The target is a bacterial sulfurtransferase of the TusA family.

Target sequence: MATAKPDWSCTHEFDGGEKECGELLLDLRLYFDPLEAGARVCVIANDPGAWIDLPAWCRVTGHRLLDKVHPFYLIEKKSI

Starting nanobody, numbered sequentially along its chain: EVQLVESGGGLVQAGGSLRLSCVASGIEGYLEFGAWYRQPPGNERDWVATIFVGSTYYADSVKGRFTVSRDNAKNTLYLQMNSLEPEDTATYYCWDLEFDIWGQGTLVTVSS

Every structure and every effect on binding described here comes from a computational prediction, not from an experiment.

## Variant 1: positions 50 and 97

The binder takes Thr50 to Tyr in CDR2 and Leu97 to Phe in CDR3, and computed binding goes down. In the starting design, Thr50 hydrogen-bonds to the backbone of target Gly22, while Leu97 lies against target Arg29 and hydrogen-bonds to it through its own backbone. The variant cannot be placed reliably, so crowding by either new ring is only a guess. The starting design remains the running best.

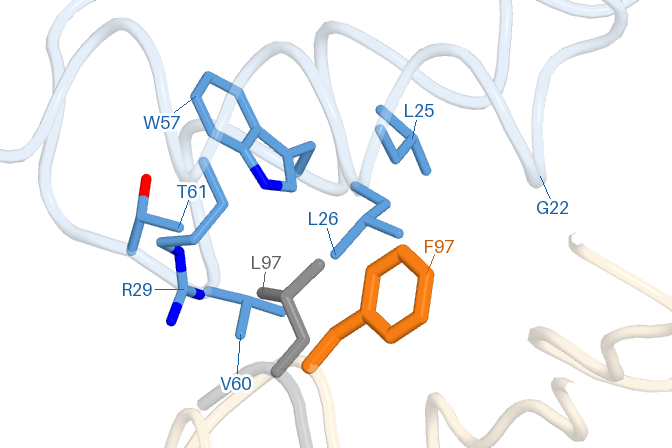
Leu97 to Phe, with the old side chain in gray, the new one in orange, and target residues including Leu25, Leu26 and Arg29 in blue. Dashes in these pictures mark polar contacts in a single prediction; the discussion ignores those that don't recur across predictions.

## Variant 2: positions 53, 55 and 98

Val53 to Leu, Ser55 to Arg and Glu98 to Leu together raise computed binding. Where Ser55 only grazes target Asp53, Arg55 forms a salt bridge. Leu98 keeps the contact with target Val60, a more natural partner for leucine than for glutamate, and adds a backbone hydrogen bond to target Arg29. Leu53 stays peripheral. Elsewhere, binder Trp95 gains target Leu30, and binder Glu32 loses its salt bridge to target Arg59. The credit cannot be divided here, and all three changes carry forward.

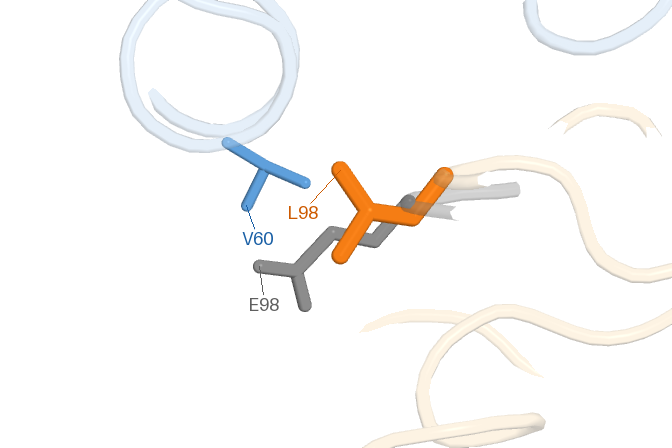
Glu98 to Leu beside target Val60.

## Variant 3: positions 50 and 55

With Thr50 to Ser and Arg55 to Val, the nanobody is less likely to bind, by the model. Serine keeps a hydroxyl but drops threonine's methyl group near target Gly22, and valine cannot pair with target Asp53. Either loss could matter, but there is no dependable model of the complex to tell them apart.

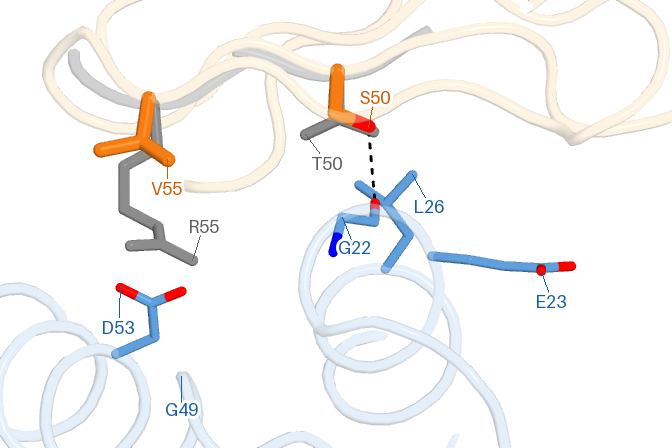
Thr50 to Ser and Arg55 to Val, with target Gly22, Leu26 and Asp53.

## Variant 4: position 53

Changing Leu53 to Asn leaves computed binding about where it was. Leucine just brushes target Ala56, and asparagine makes similarly faint contact with target Ile52, Asp53 and Ala56. Binder Lys63 gains a salt bridge to target Glu20, while binder Trp95 loses target Leu30. This edge position seems to tolerate a polar residue, but the running best keeps leucine.

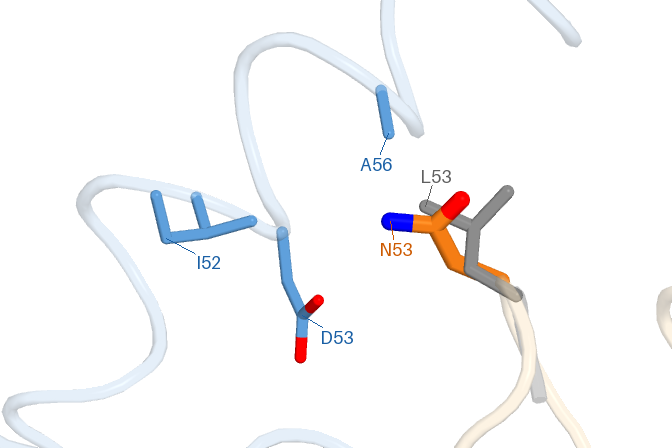
Leu53 to Asn near target Ile52, Asp53 and Ala56.

## Variant 5: position 52

Phe52 to Tyr, on its own, is expected to hurt badly. Phe52 sits among target Leu25, Asp53, Ala56 and Trp57, a largely nonpolar site, and with tyrosine the model finds no convincing arrangement. Only a hydroxyl has been added, so the site probably lacks either the room or a hydrogen-bond partner for it.

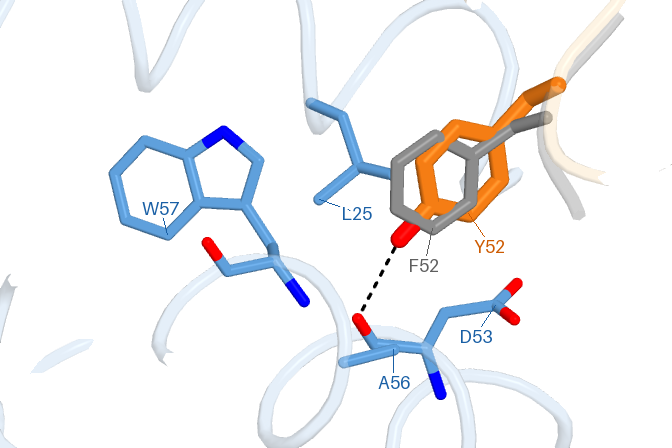
Phe52 to Tyr among target Leu25, Asp53, Ala56 and Trp57.

## Variant 6: position 57

The change Tyr57 to Val sends computed binding sharply down. The binder's tyrosine covers target Cys21 and Gly22 and hydrogen-bonds to target Asp53. A short, branched valine presumably does neither job, although the predicted complex is too uncertain to show its contacts.

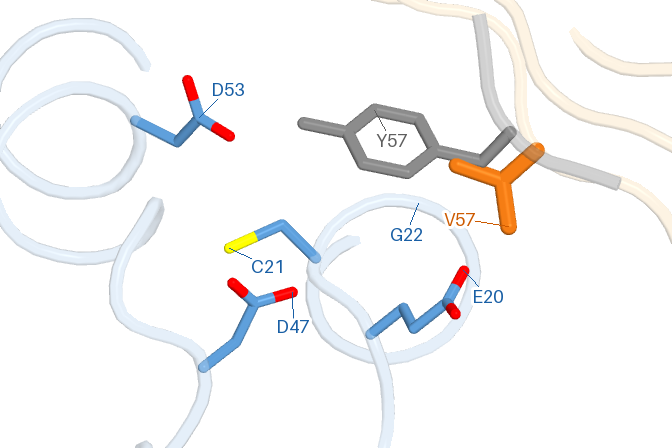
Tyr57 to Val, with target Cys21, Gly22 and Asp53.

## Variant 7: position 53

Reverting Leu53 to Val makes no clear difference to computed binding. Both side chains only skim target Ala56. This suggests that the gain in variant 2 comes from Arg55, Leu98 or both. Leu53 stays in the running best.

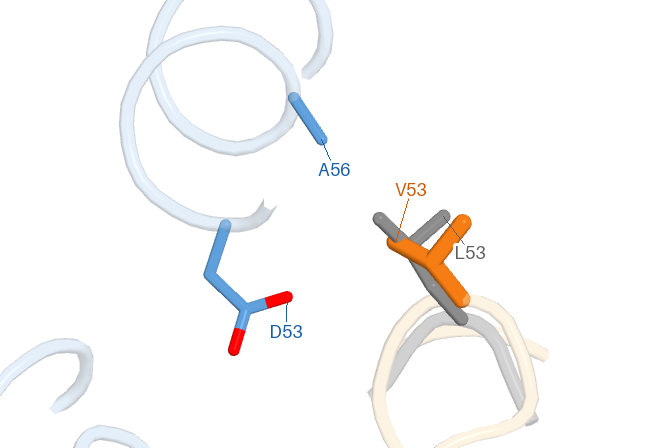
Leu53 to Val near target Asp53 and Ala56.

## Variant 8: position 100

Asp100 to Asn makes the nanobody more likely to bind, by the model. The aspartate rests against target Arg29 but puts its negative charge close to target Asp33. Asparagine, nearly the same shape, keeps the Arg29 contact and hydrogen-bonds to Asp33. Replacing a repulsion with a hydrogen bond is the likely explanation, and this variant becomes the running best.

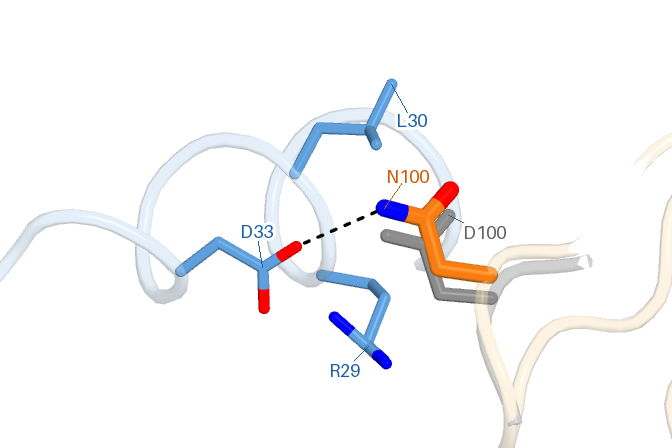
Asp100 to Asn, with target Arg29, Leu30 and Asp33.

## Variant 9: positions 50 and 52

When Thr50 to Met is paired with Phe52 to Tyr, computed binding falls steeply. No trustworthy placement emerges. Methionine lacks the hydroxyl that threonine offers the backbone of target Gly22, and tyrosine again alters the ring that meets target Leu25, Ala56 and Trp57. Since Tyr52 alone is so costly in variant 5, this says little about methionine.

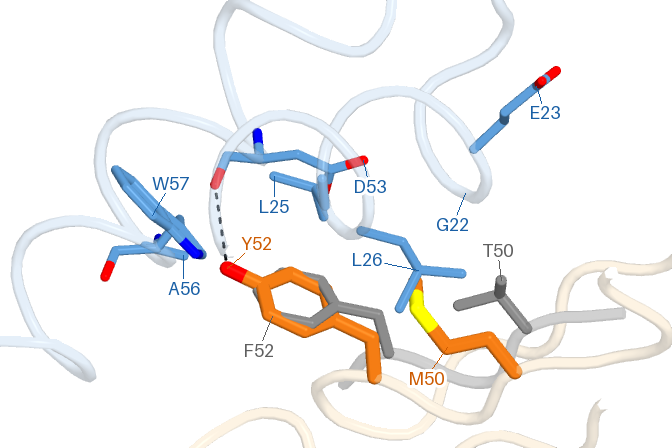
Phe52 to Tyr and Thr50 to Met, with target Gly22, Leu25, Ala56 and Trp57.

## Variant 10: positions 54 and 97

Gly54 to Glu and Leu97 to Ala are together expected to help a great deal. Position 54 has no consistent target contact before or after. Ala97 gives up leucine's packing against target Leu25, Leu26 and Arg29 but retains the backbone hydrogen bond to Arg29. Meanwhile, binder Phe33 leaves target Val60 and gains target Leu25, Leu26 and Trp57.

One reading is that the smaller residue lets the Phe33 ring settle onto this hydrophobic patch, though neither change is tested alone. Both enter the running best.

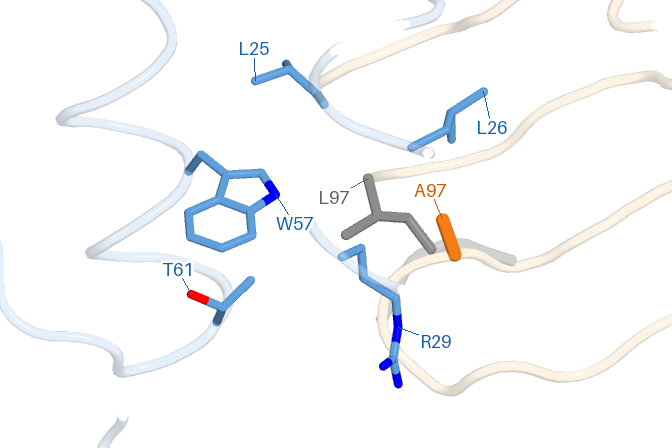
Leu97 to Ala, with target Leu25, Leu26, Arg29 and Trp57.

## Variant 11: positions 33, 52 and 55

Combining Phe33 to Trp, Phe52 to Leu and Arg55 to Ser lowers computed binding greatly. Trp33 keeps the same target partners as phenylalanine. Leu52 no longer reaches target Leu25, and Ser55 offers target Asp53 a hydrogen bond in place of a salt bridge. Binder Thr50 and Trp95 lose target Leu26 and Leu30, respectively, and new packing by binder Leu53 and Tyr57 apparently fails to compensate. The contacts point toward positions 52 and 55 without clearing the bulkier Trp33.

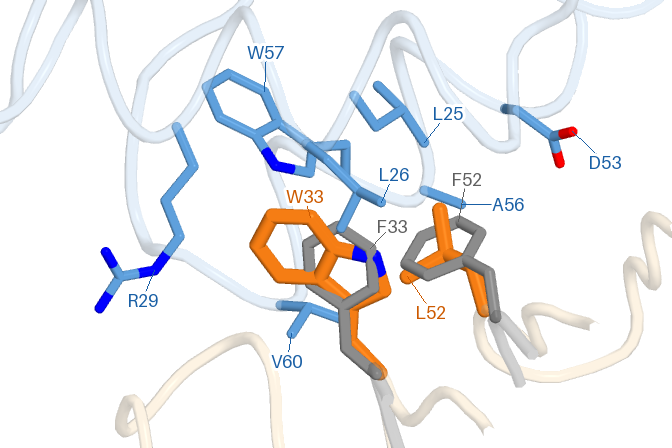
Phe52 to Leu and Phe33 to Trp, with target Leu25, Leu26, Trp57 and Val60.

## Variant 12: positions 35, 57 and 97

This variant carries Ala35 to Met, Tyr57 to His and Ala97 to Asp, and is far less likely to bind, by the model. Its position on the target is unresolved, and each change is suspect. Methionine may crowd target Leu26 where alanine fits, histidine may fall short of target Asp53, and aspartate brings a charge near the hydrophobic patch, even with target Arg29 close by.

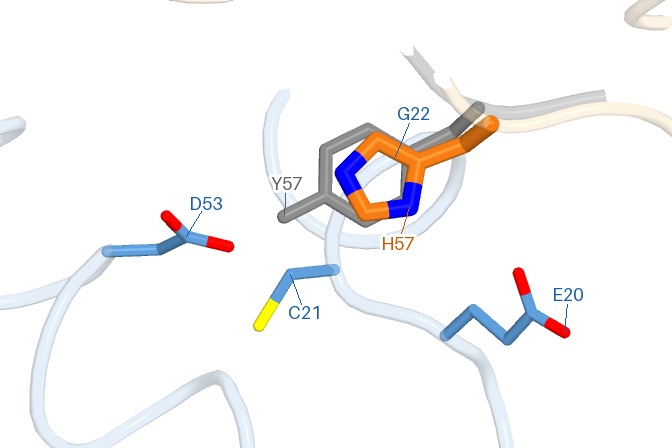
Tyr57 to His, with target Glu20, Cys21, Gly22 and Asp53.

## Variant 13: positions 52, 53 and 57

After Phe52 to Ser, Leu53 to Ser and Tyr57 to Phe, computed binding drops a long way. The model settles on no clear complex. The changes remove the ring that meets target Leu25, Trp57 and Val60, and the tyrosine hydroxyl available to target Asp53. Given the earlier tolerance of binder position 53, these two losses are the likelier causes.

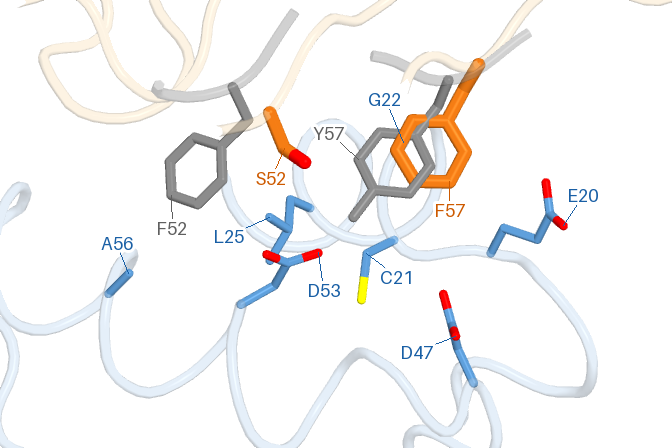
Tyr57 to Phe and Phe52 to Ser, with target Cys21, Gly22, Leu25 and Asp53.

## Variant 14: positions 50, 55 and 95

Thr50 to Gly, Arg55 to Thr and Trp95 to Val are expected to hurt severely as a set. Gly50 loses the hydrogen bond to target Gly22, Thr55 hardly reaches target Asp53, and Val95 gives up tryptophan's contacts with target Leu26, Arg29 and Leu30. Binder Phe33 and Ala35 also lose target Leu26. A few contacts form elsewhere, but shrinking all three side chains seems to hollow out the interface.

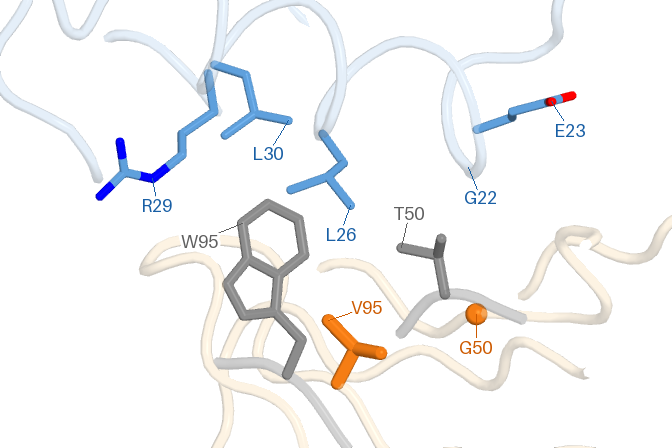
Thr50 to Gly and Trp95 to Val, with target Gly22, Leu26, Arg29 and Leu30.

## Variant 15: positions 57 and 99

With Tyr57 to His and Phe99 to Tyr, computed binding goes down. His57 still meets target Gly22 but loses target Cys21 and the hydrogen bond to target Asp53. Binder Phe52 also loses that aspartate, and binder Asp60 comes near the like-charged target Glu20. Either ring at position 99 only brushes target Arg29, so histidine is the more plausible cause.

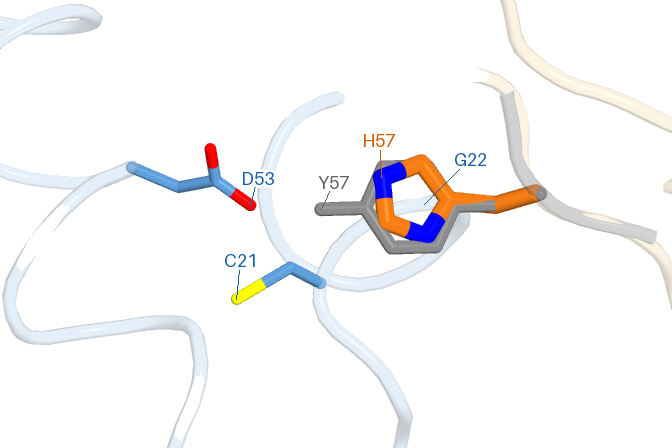
Tyr57 to His beside target Cys21, Gly22 and Asp53.

## Variant 16: positions 32 and 99

The changes are Glu32 to Leu and Phe99 to Arg, and computed binding goes up. Their own contacts do not explain this: position 32 has no stable target partner, and position 99 remains at the fringe of target Arg29. The effect may be indirect, as binder Leu53 now rests against target Val60 and binder Asn100 against target Arg29. Both changes join the running best.

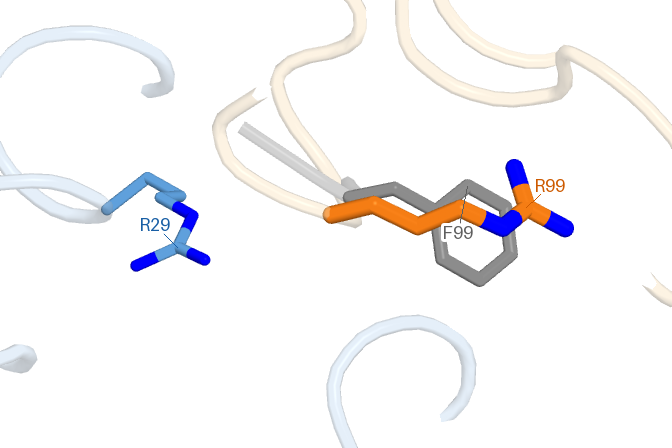
Phe99 to Arg near target Arg29.

## Variant 17: positions 55 and 98

Arg55 to Tyr with Leu98 to Ile leaves the nanobody less likely to bind, by the model. Tyr55 trades the salt bridge for glancing contact with target Ile52 and Asp53. Ile98 keeps target Val60 and the backbone bond to target Arg29 but loses target Thr61, and binder Asn100 slips off Arg29. Lost charge pairing and altered branching may both contribute.

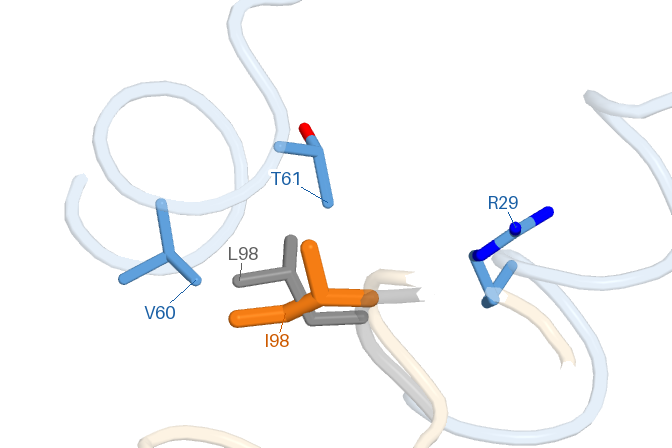
Leu98 to Ile, with target Arg29, Val60 and Thr61.

## Variant 18: position 28

Glu28 to Thr in CDR1 is expected neither to help nor to hurt appreciably. Neither residue makes lasting contact with the target, which fits the outcome, and the running best is unchanged.

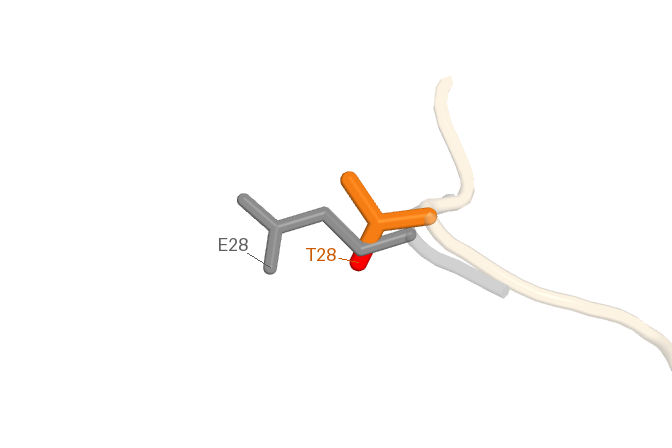
Glu28 to Thr, with no target residue close enough to be drawn.

## What this target wants from a binder

The overall best is variant 16, which is far more likely to bind than the starting design, by the model. It carries Glu32 to Leu, Val53 to Leu, Gly54 to Glu, Ser55 to Arg, Leu97 to Ala, Glu98 to Leu, Phe99 to Arg and Asp100 to Asn, and its interface is predicted with confidence.

Final sequence: EVQLVESGGGLVQAGGSLRLSCVASGIEGYLLFGAWYRQPPGNERDWVATIFLERTYYADSVKGRFTVSRDNAKNTLYLQMNSLEPEDTATYYCWDALRNIWGQGTLVTVSS

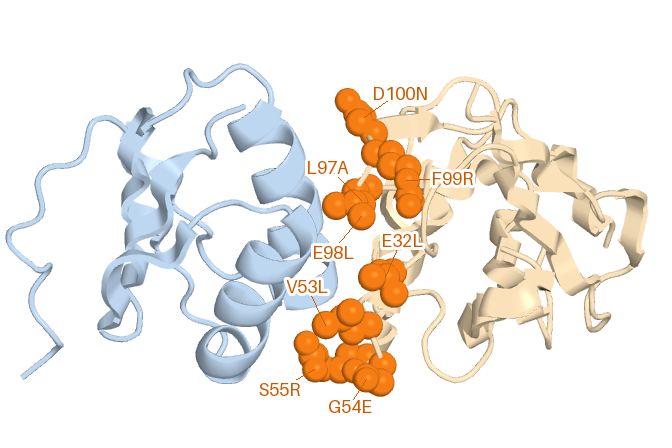
The whole final complex, with the target in pale blue, the binder in pale orange, and side chains that differ from the start as orange spheres.

The predictions favor aromatic cover for the target's helical surface around Leu25, Leu26 and Trp57. Binder Phe33, Phe52 and Trp95 supply it, with Ala35, Tyr37 and Trp47 also gathered around target Leu26. A small residue at binder position 97 appears to leave room for Phe33, and leucine at 98 suits target Val60 and Thr61.

Around that core, the favored polar contacts are specific. Binder Thr50 hydrogen-bonds to the backbone of target Gly22, binder Arg55 and Tyr57 both engage target Asp53, and the binder backbone at 97 and 98 holds target Arg29. At position 100, a neutral amide is preferred to an acid facing target Asp33.

On the evidence of single changes, the predictions argue against tyrosine at binder position 52, valine at 57 and aspartate at 100. Combined changes suggest, less directly, that replacing Thr50 or Arg55 and shrinking Phe52 or Trp95 should also be avoided. Binder positions 28 and 53 tolerate the alternatives tried and look like the freest places to vary.